A glutamate with a negatively charged side chain sits beside a valine on a strand of the chemotaxis protein CheW from Hyellaceae. This strand, a short helix and the neighbouring strands form the site targeted here by a nanobody. All structures and binding changes below are a computational model's predictions, not observations.

Target sequence: MASNLSIKSGETALFYGNAKPAPPDQPSSDSTLAQQQQFLRLNISPETVALLPIKEISEVLNISTEQITPMPYMSPWIMGTHNWQGNILWLIDLGYLIGLQPLGQQVSASSYTAAILQFRFPNSNQAVGVVVNQVGNIERLNINSIQPPSLSPDNKELAKLLQGYWLKSEQELLAVLKPDALVQAISQPKN

Starting nanobody: QVQLAESGGGLVQPGGSLRLSCSASGGFSSMILSGWYRQAPGKQRELVASILRGSPTITNYADSVKGRFTISRDNVEKRVYLEMNNLKPEDTAVYYCNAENKYDDYWGQGTQVTVSS

Predicted complex (target, then binder):
């Protein structure tokens, strides 16, 4: 428990997000409020629901298929790019990334929903749109209730992207995504 | 350096209604999540309702207020509202406006809501 702070890429944002100074009348270090965080449900398929921390999201957008500029010769889960607020937004098919069928095989789809993650790199700011069939409701959860990833994951591709799992009920176990891992999927599409 | 200001609190009888309003200097367009928290004496501050930036509209409510409270946002007036109906004595608290983005977390100074006969 002493290393309750992540050292990876989270030393900046996650560390400060949990310890932001507050007025003396606000409990910030021990309160249930400080441990409660809000996550967006990503409904990838009827059987697959993931959570993305809302603090890491810049915006949720509907994007029409006509607004996606294809990028051939890149990893198959990269759907293309879109101009977002004057920046290049890279669109990734999250379902396809984790081994499900591509969104493009749904012939009737005219638009997609993307949760936009914005990252800062030394030479540029980049944005990644995590594209799913449908975004769902906001979930509130205690971050200490997030269970570590399984030792024997059923879905190896999803397991690479996880912070852990959250047991919402006896029947509902939700995958909690790690935004840095999603960025790595874009930055290093091939070895 | 966003400043949040609440208004609309007050004293109301059980079963009554109030509408809280929160304004933000510069508006809410840079805030991924906006909402309302409350703190009763001797209790921890708790989330009441939140609303996500973007489309479609996505909201969240504490179980204790579902069906009675409605959060909404007006991008033209640069306000976030909490419409509170069928108020109960247990809704008595200081209500705080909150808004956040990836880097910053902003709070208002609070407005008192008292539900008493």
């Amino acid at each position: 428990m002493a290393s309750n702070l992540s050292i990876k890429s989270g030393e900046t944002a996650l560390f400060y997000g949990n310890a932001k100074p507050a007025p003396p009348d606000q409990p910030s270090s021990d309160s249930t409020l400080a441990q409660q965080q809000q996550f967006l449900r990503l409904n990838i398929s009827p059987e697959t629901v993931a959570l993305l921390p809302i603090k890491e999201i810049s915006e949720v957008l509907n994007i029409s298929t006509e607004q996606i500029t294809p990028m051939p010769y890149m990893s198959p889960w990269i759907m293309g790019t879109h101009n977002w607020q004057g920046n290049i937004l890279w669109l990734i098919d999250l379902g396809y990334l984790i081994g499900l069928q591509p969104l493009g095989q749904q012939v009737s789809a005219s638009s997609y929903t993307a949760a936009i993650l914005q990252f800062r790199f030394p030479n540029s700011n980049q944005a990644v749109g995590v594209v799913v069939n449908q975004v769902g409701n906001i979930e509130r959860l205690n971050i200490n209730s997030i269970q570590p990833p399984s030792l024997s994951p059923d879905n190896k591709e999803l397991a690479k992207l996880l912070q852990g799992y959250w047991l919402k009920s006896e029947q509902e176990l939700l995958a909690v995504l790690k935004p840095d891992a999603l960025v790595q999927a874009i930055s290093q599409p091939k070895n | 350096q966003v400043q949040l200001a609440e208004s609309g609190g007050g004293l109301v009888q059980p079963g009554g209604s109030l509408r809280l309003s929160c304004s933000a200097s510069g508006g809410f367009s840079s805030m991924i999540l906006s909402g309302w928290y409350r703190q009763a004496p001797g209790k921890q501050r708790e989330l009441v309702a939140s609303i996500l930036r973007g489309s479609p509209t996505i909201t969240n409510y504490a179980d204790s207020v579902k069906g009675r409270f409605t959060i909404s946002r007006d991008n033209v007036e640069k306000r976030v509202y909490l419409e509170m109906n069928n108020l109960k004595p247990e809704d008595t608290a200081v209500y705080y406006c909150n808004a956040e983005n990836k880097y910053d977390d902003y709070w208002g100074q609070g407005t008192q809501v008292t539900v008493s006969s």

Residues are numbered sequentially along each chain, not by an antibody scheme. Mutations are always in the binder, and each design is compared with the template, the best design so far.

Problem: Can I32K/S55V be regarded as beneficial for predicted engagement of the target?

Solution: No, it is predicted to be highly detrimental. In the template, I32 of CDR1 rests against target I54, I57 and S58, while S55 of CDR2 shares a backbone hydrogen bond with target V60. The variant cannot be placed reliably, so its contacts are unknown and neither mutation can be singled out.

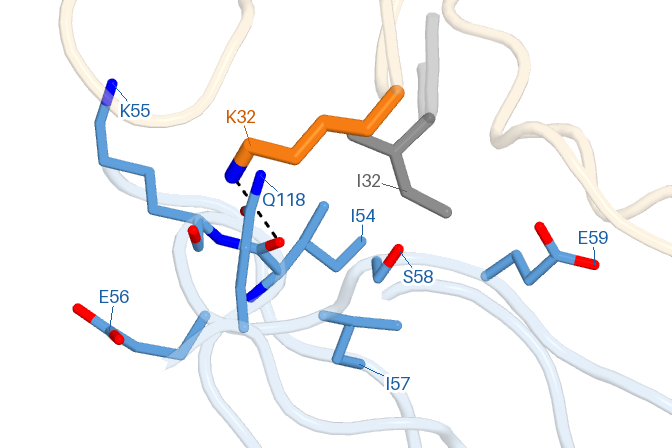
I32K near target I54, I57 and S58, with the old side chain gray, the new one orange and target residues blue. The close-ups each come from a single predicted structure, whose polar contacts are dashed; the discussion ignores those that don't recur across predictions.

Problem: Tag the G54M/Y103V variant with one of: better, worse, tie.

Solution: Worse, by prediction. In CDR2, G54 only grazes target E59 and V60, whereas methionine lies against target I57 and E59. In CDR3, valine gives up the tyrosine's contact with target R120. The binder moves, gaining backbone bonds through T59 but parting I32 from target I57 and S58, and L52 from target L40. Either mutation could be responsible.

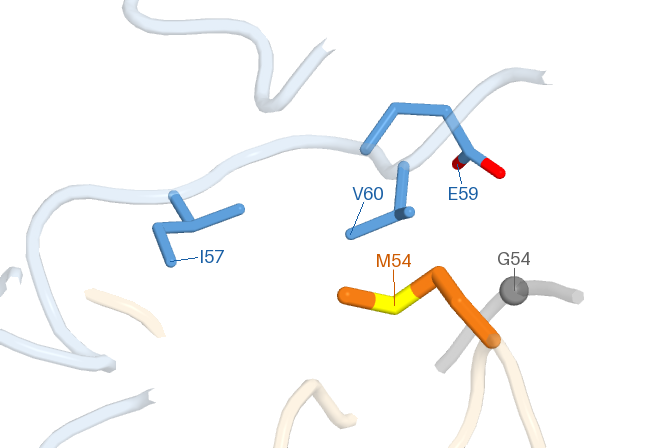
G54M with target I57, E59 and V60.

Problem: Would Y103F be expected to disrupt binding?

Solution: No, predicted binding looks undisturbed. Phenylalanine, lacking the hydroxyl, does not keep the contact with target R120, and the repositioned binder gains a hydrogen bond from Y37 to target R140. The tyrosine seems dispensable, but the template stays.

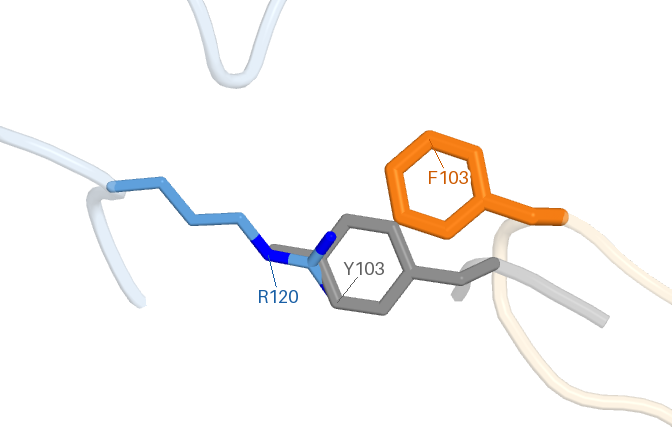
Y103F with target R120.

Problem: Give me a call on T59V: keep, cut, or indifferent?

Solution: Indifferent; predicted binding is flat. Threonine and valine are similar in shape, and at this CDR2 position both merely brush target I138. The hydroxyl apparently contributes little.

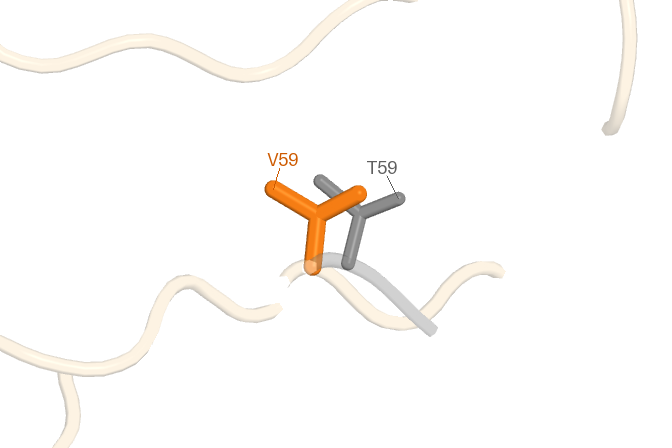
T59V, with no target residue close enough to draw.

Problem: Does the model regard R53K/Y103F as beneficial?

Solution: Yes, and this design becomes the template. In CDR2, R53 forms a salt bridge with target E59 and hydrogen-bonds to the backbone of target S58. Lysine keeps the bridge and exchanges the other bond for a backbone pairing with target V60, while binder S55 gains one with target L61. F103 leaves target R120 and just skims target K20. Since Y103F alone is neutral, R53K probably supplies the gain, perhaps by letting the backbones align more closely.

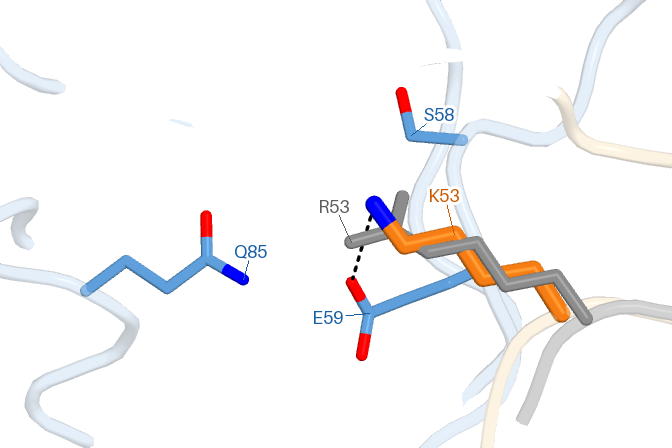
R53K with target S58, E59 and Q85.

Problem: Is S55F predicted to be better, worse, or a tie?

Solution: Worse. S55 pairs through its backbone with target V60, L61 and N62. Phenylalanine lays its ring against target N62, but the bond to target L61 disappears as the binder shifts. A bulky side chain may fit poorly where the backbones meet.

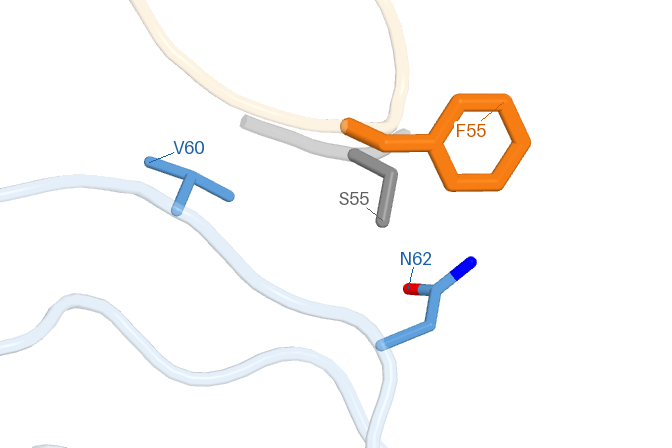
S55F with target V60 and N62.

Problem: Would S50L disrupt binding in the model?

Solution: No, it enhances predicted binding and joins the template. This CDR2 serine hardly reaches target I138, whereas leucine presses against both target I138 and Q38. Binder L33, L47 and I58 also gain contacts, with target Q38, R140 and L40 respectively. The larger nonpolar side chain probably fills a gap beside the target's strands.

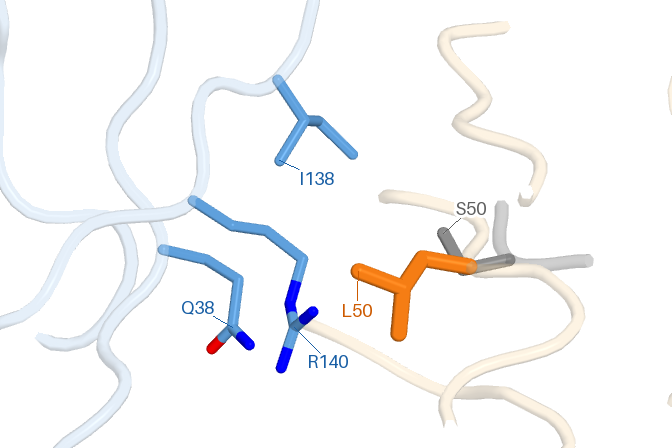
S50L with target Q38, I138 and R140.

Problem: What is the call on K53H: keep, cut, or indifferent?

Solution: Cut; predicted binding worsens. Lysine's salt bridge to target E59 and its backbone bond to target V60 both vanish, and histidine finds no lasting partner. The binder resettles, and S55 loses its bond to target N62. Shorter and mostly uncharged, histidine seems a poor match for the glutamate.

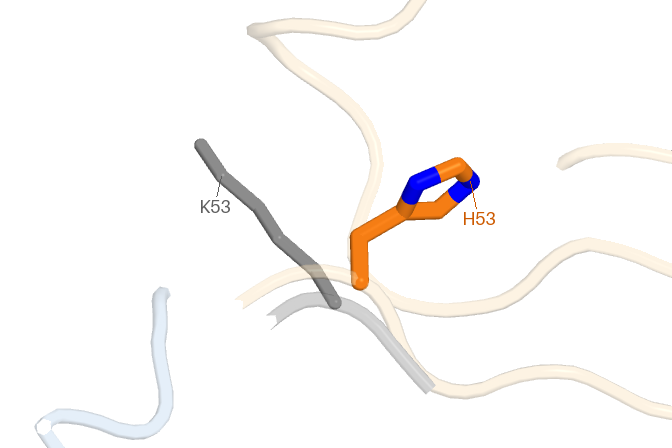
K53H, with the old binder overlaid on the new pose and no target residue close enough to draw.

Problem: Can F103V be regarded as beneficial for modelled engagement?

Solution: No, it is inconsequential. Neither residue holds a stable contact with the target. This tolerance hints that G54M causes the earlier decline with G54M/Y103V, although that design has a different template.

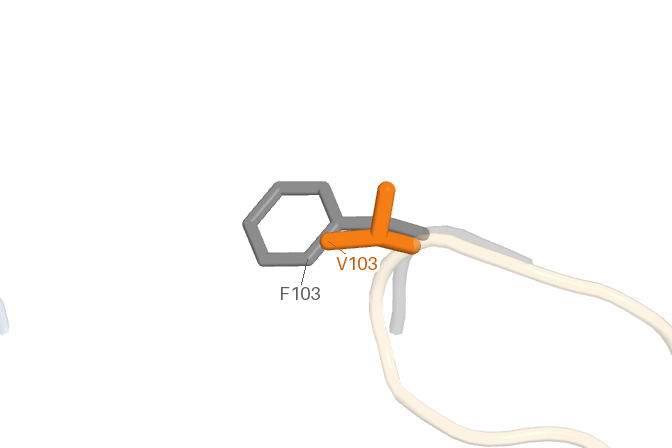
F103V, with the old binder overlaid on the new pose and no target residue within drawing range.

Problem: Tag the prediction for P56W: better, worse, or tie.

Solution: Tie. This CDR2 proline lightly touches target V60, N62 and T113, and tryptophan makes no persistent contact. In the altered pose, binder T59 gains backbone bonds to target N137 and I138, while K53 loses its bridge to target E59 and L52 leaves target L40. The gains and losses may cancel.

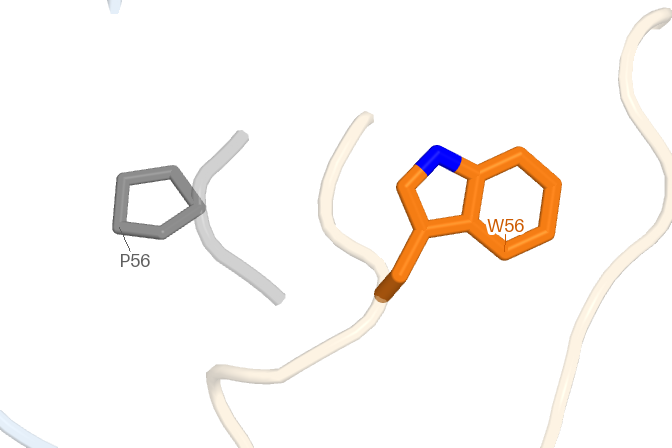
P56W, with the old binder overlaid on the new pose and no target residue near enough to show.

Problem: Is K53Q expected to disrupt binding?

Solution: Yes, predicted binding is severely disrupted. Glutamine preserves the backbone bond to target V60 but loses both the salt bridge and the side-chain contact with target E59. Binder I58 also leaves target V60. With arginine and lysine forming the bridge, and histidine and glutamine both faring worse, a long, positive side chain appears to matter.

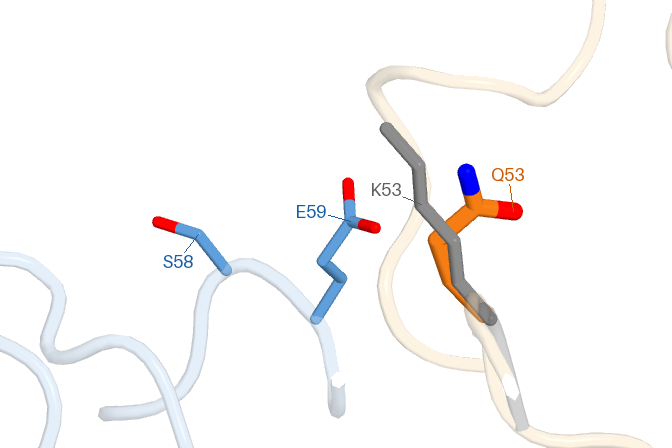
K53Q with target S58 and E59, the old binder overlaid on the new pose.

Problem: Give me a call on L52K: keep, cut, or indifferent?

Solution: Cut; predicted binding worsens sharply. This CDR2 leucine nestles among target L40, I54 and V60. Lysine instead hydrogen-bonds to the backbone of target I54 and I57, and binder I32 loses touch with those same residues. The new bonds probably cannot repay the cost of putting a charge into a hydrophobic patch.

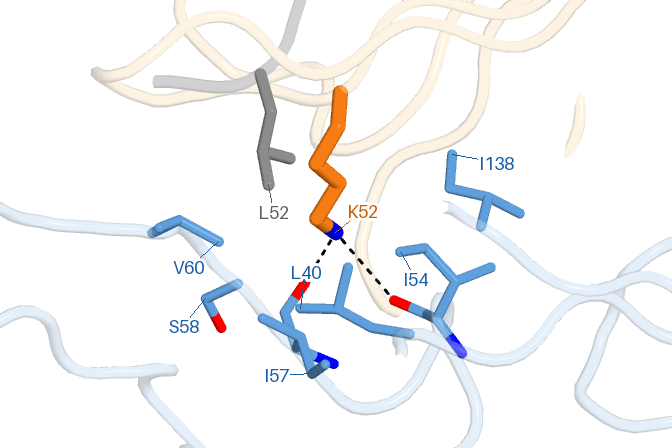
L52K with target L40, I54, I57 and V60.

Problem: Is E100D/K102T predicted to benefit engagement of the target?

Solution: No, it is detrimental. In CDR3, E100 only grazes target Q38, and aspartate meets target K20 instead. K102 forms a salt bridge with target E56, though it also lies near the like-charged target R120. Threonine hydrogen-bonds to target Q118 but gives up the bridge. That loss is a plausible cause, but the two mutations are not separated.

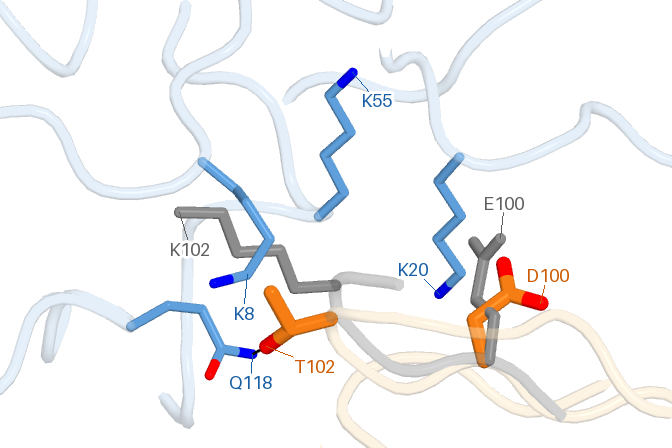
E100D/K102T with target K20, K55 and Q118, the old binder overlaid on the new pose.

Problem: Tag L33V/S55A as better, worse, or a tie in the model.

Solution: Worse, by a wide margin. L33 in CDR1 spans target Q38 and I54, while the shorter valine reaches only the isoleucine. Alanine retains serine's backbone bonds to target V60 and N62 and adds one to target L61. The contacts cast suspicion on L33V, but losing the serine hydroxyl could also matter.

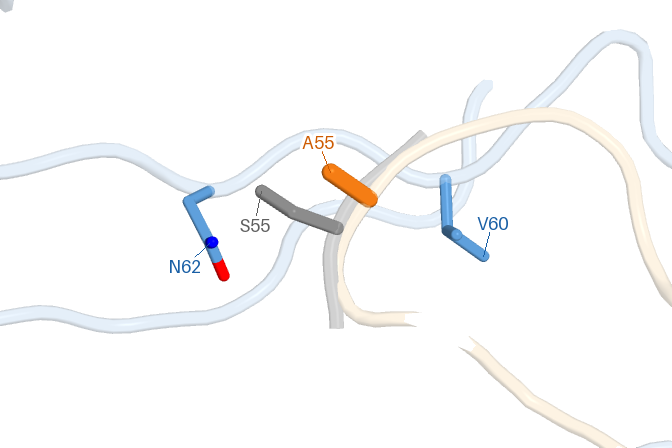
S55A with target V60 and N62.

Problem: Would E100W disrupt predicted binding?

Solution: Yes, it is disrupted. Glutamate's faint contact with target Q38 gives way to a tryptophan leaning on target K55. The binder is displaced, with I32 and L33 both leaving target I54. The large ring may pry CDR1 off the helix, and it also removes a negative charge near the target's lysine.

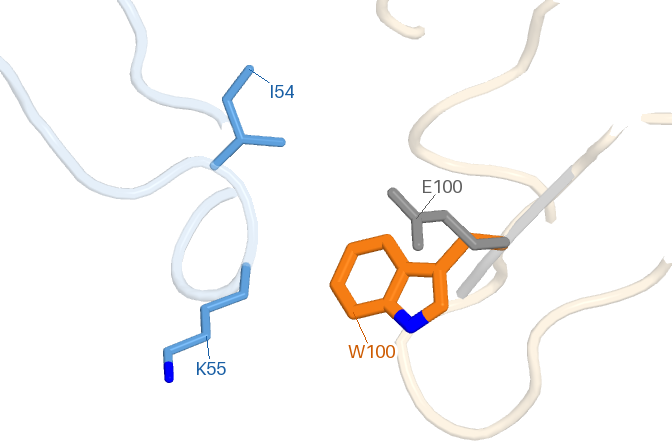
E100W with target I54 and K55, the old binder overlaid on the new pose.

Problem: Make a call on I32P: keep, cut, or indifferent?

Solution: Keep; predicted binding improves, making this the template. Proline retains isoleucine's contacts with target I57 and S58 but not with target I54. Binder I58 now meets target N137 and F103 meets target R120, while L52 leaves target V60. These exchanges do not clearly explain the gain; a more compact residue may simply seat CDR1 better.

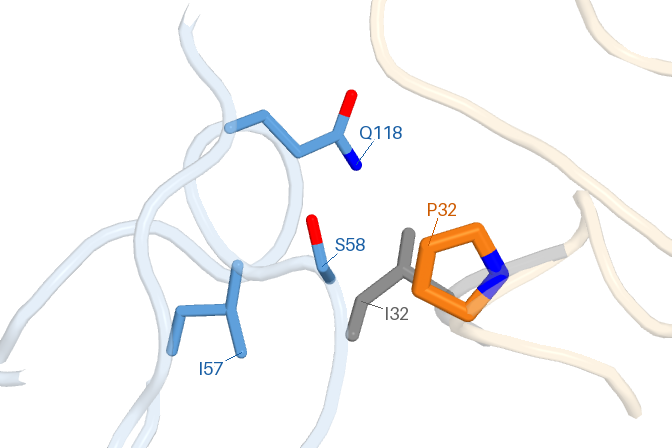
I32P with target I57, S58 and Q118, the old binder overlaid on the new pose.

Problem: Can P32S be regarded as beneficial for predicted engagement?

Solution: No, it is inconsequential, and proline stays. Serine still touches target S58 and replaces proline's nonpolar contact with target I57 by a hydrogen bond to that residue's backbone. The tie suggests that small size matters more here than proline's rigidity.

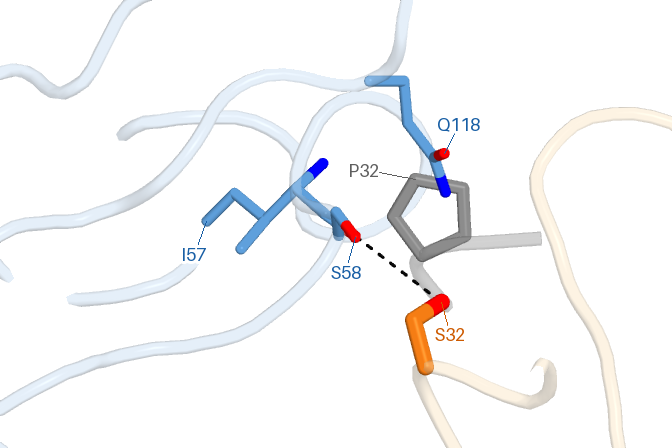
P32S with target I57, S58 and Q118.

Problem: Tag the prediction for L33F/S55I: better, worse, or tie.

Solution: Worse, and greatly so. Phenylalanine keeps leucine's contact with target I54 but not with target Q38. Isoleucine keeps serine's backbone bond to target V60 but not to target N62. Binder P32 also leaves target I57, and L52 leaves target L40. Both larger residues may fit badly, and the blame cannot be divided.

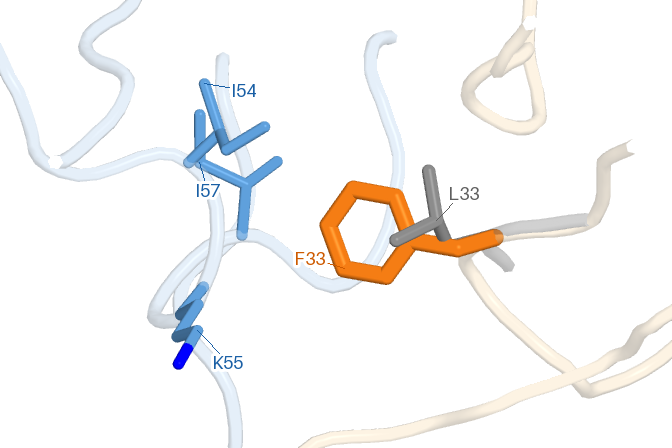
L33F with target I54, K55 and I57, the old binder overlaid on the new pose.

The best design overall carries I32P/S50L/R53K/Y103F. It has a confidently modelled interface and is predicted to bind far better than the starting nanobody.

Final sequence: QVQLAESGGGLVQPGGSLRLSCSASGGFSSMPLSGWYRQAPGKQRELVALILKGSPTITNYADSVKGRFTISRDNVEKRVYLEMNNLKPEDTAVYYCNAENKFDDYWGQGTQVTVSS

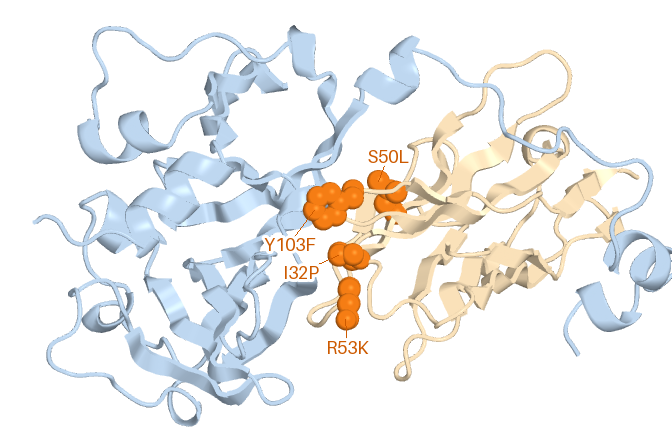
The final complex, with the target pale blue, the binder pale orange and the side chains that differ from the start as orange spheres.

The predictions favor a binder whose CDR2 pairs with the target's backbone at V60 and N62 and offers target E59 a long, positive side chain, preferably lysine, at position 53. They favor nonpolar residues alongside: leucine at 52 for target L40 and I54, leucine at 50 for target Q38, I138 and R140, and the original I58 across the same strands. Position 32 suits a small residue such as proline or serine.

Binder L33 and S55 are best retained, since every design changing either fares worse, although only S55F is tested alone. In CDR3, E100 and K102 form modelled salt bridges with target K55 and E56, while positions 56, 59 and 103 of the binder tolerate the substitutions tried. The predictions argue against a charge at 52, a neutral residue at 53, and bulky aromatic rings at 55 or 100.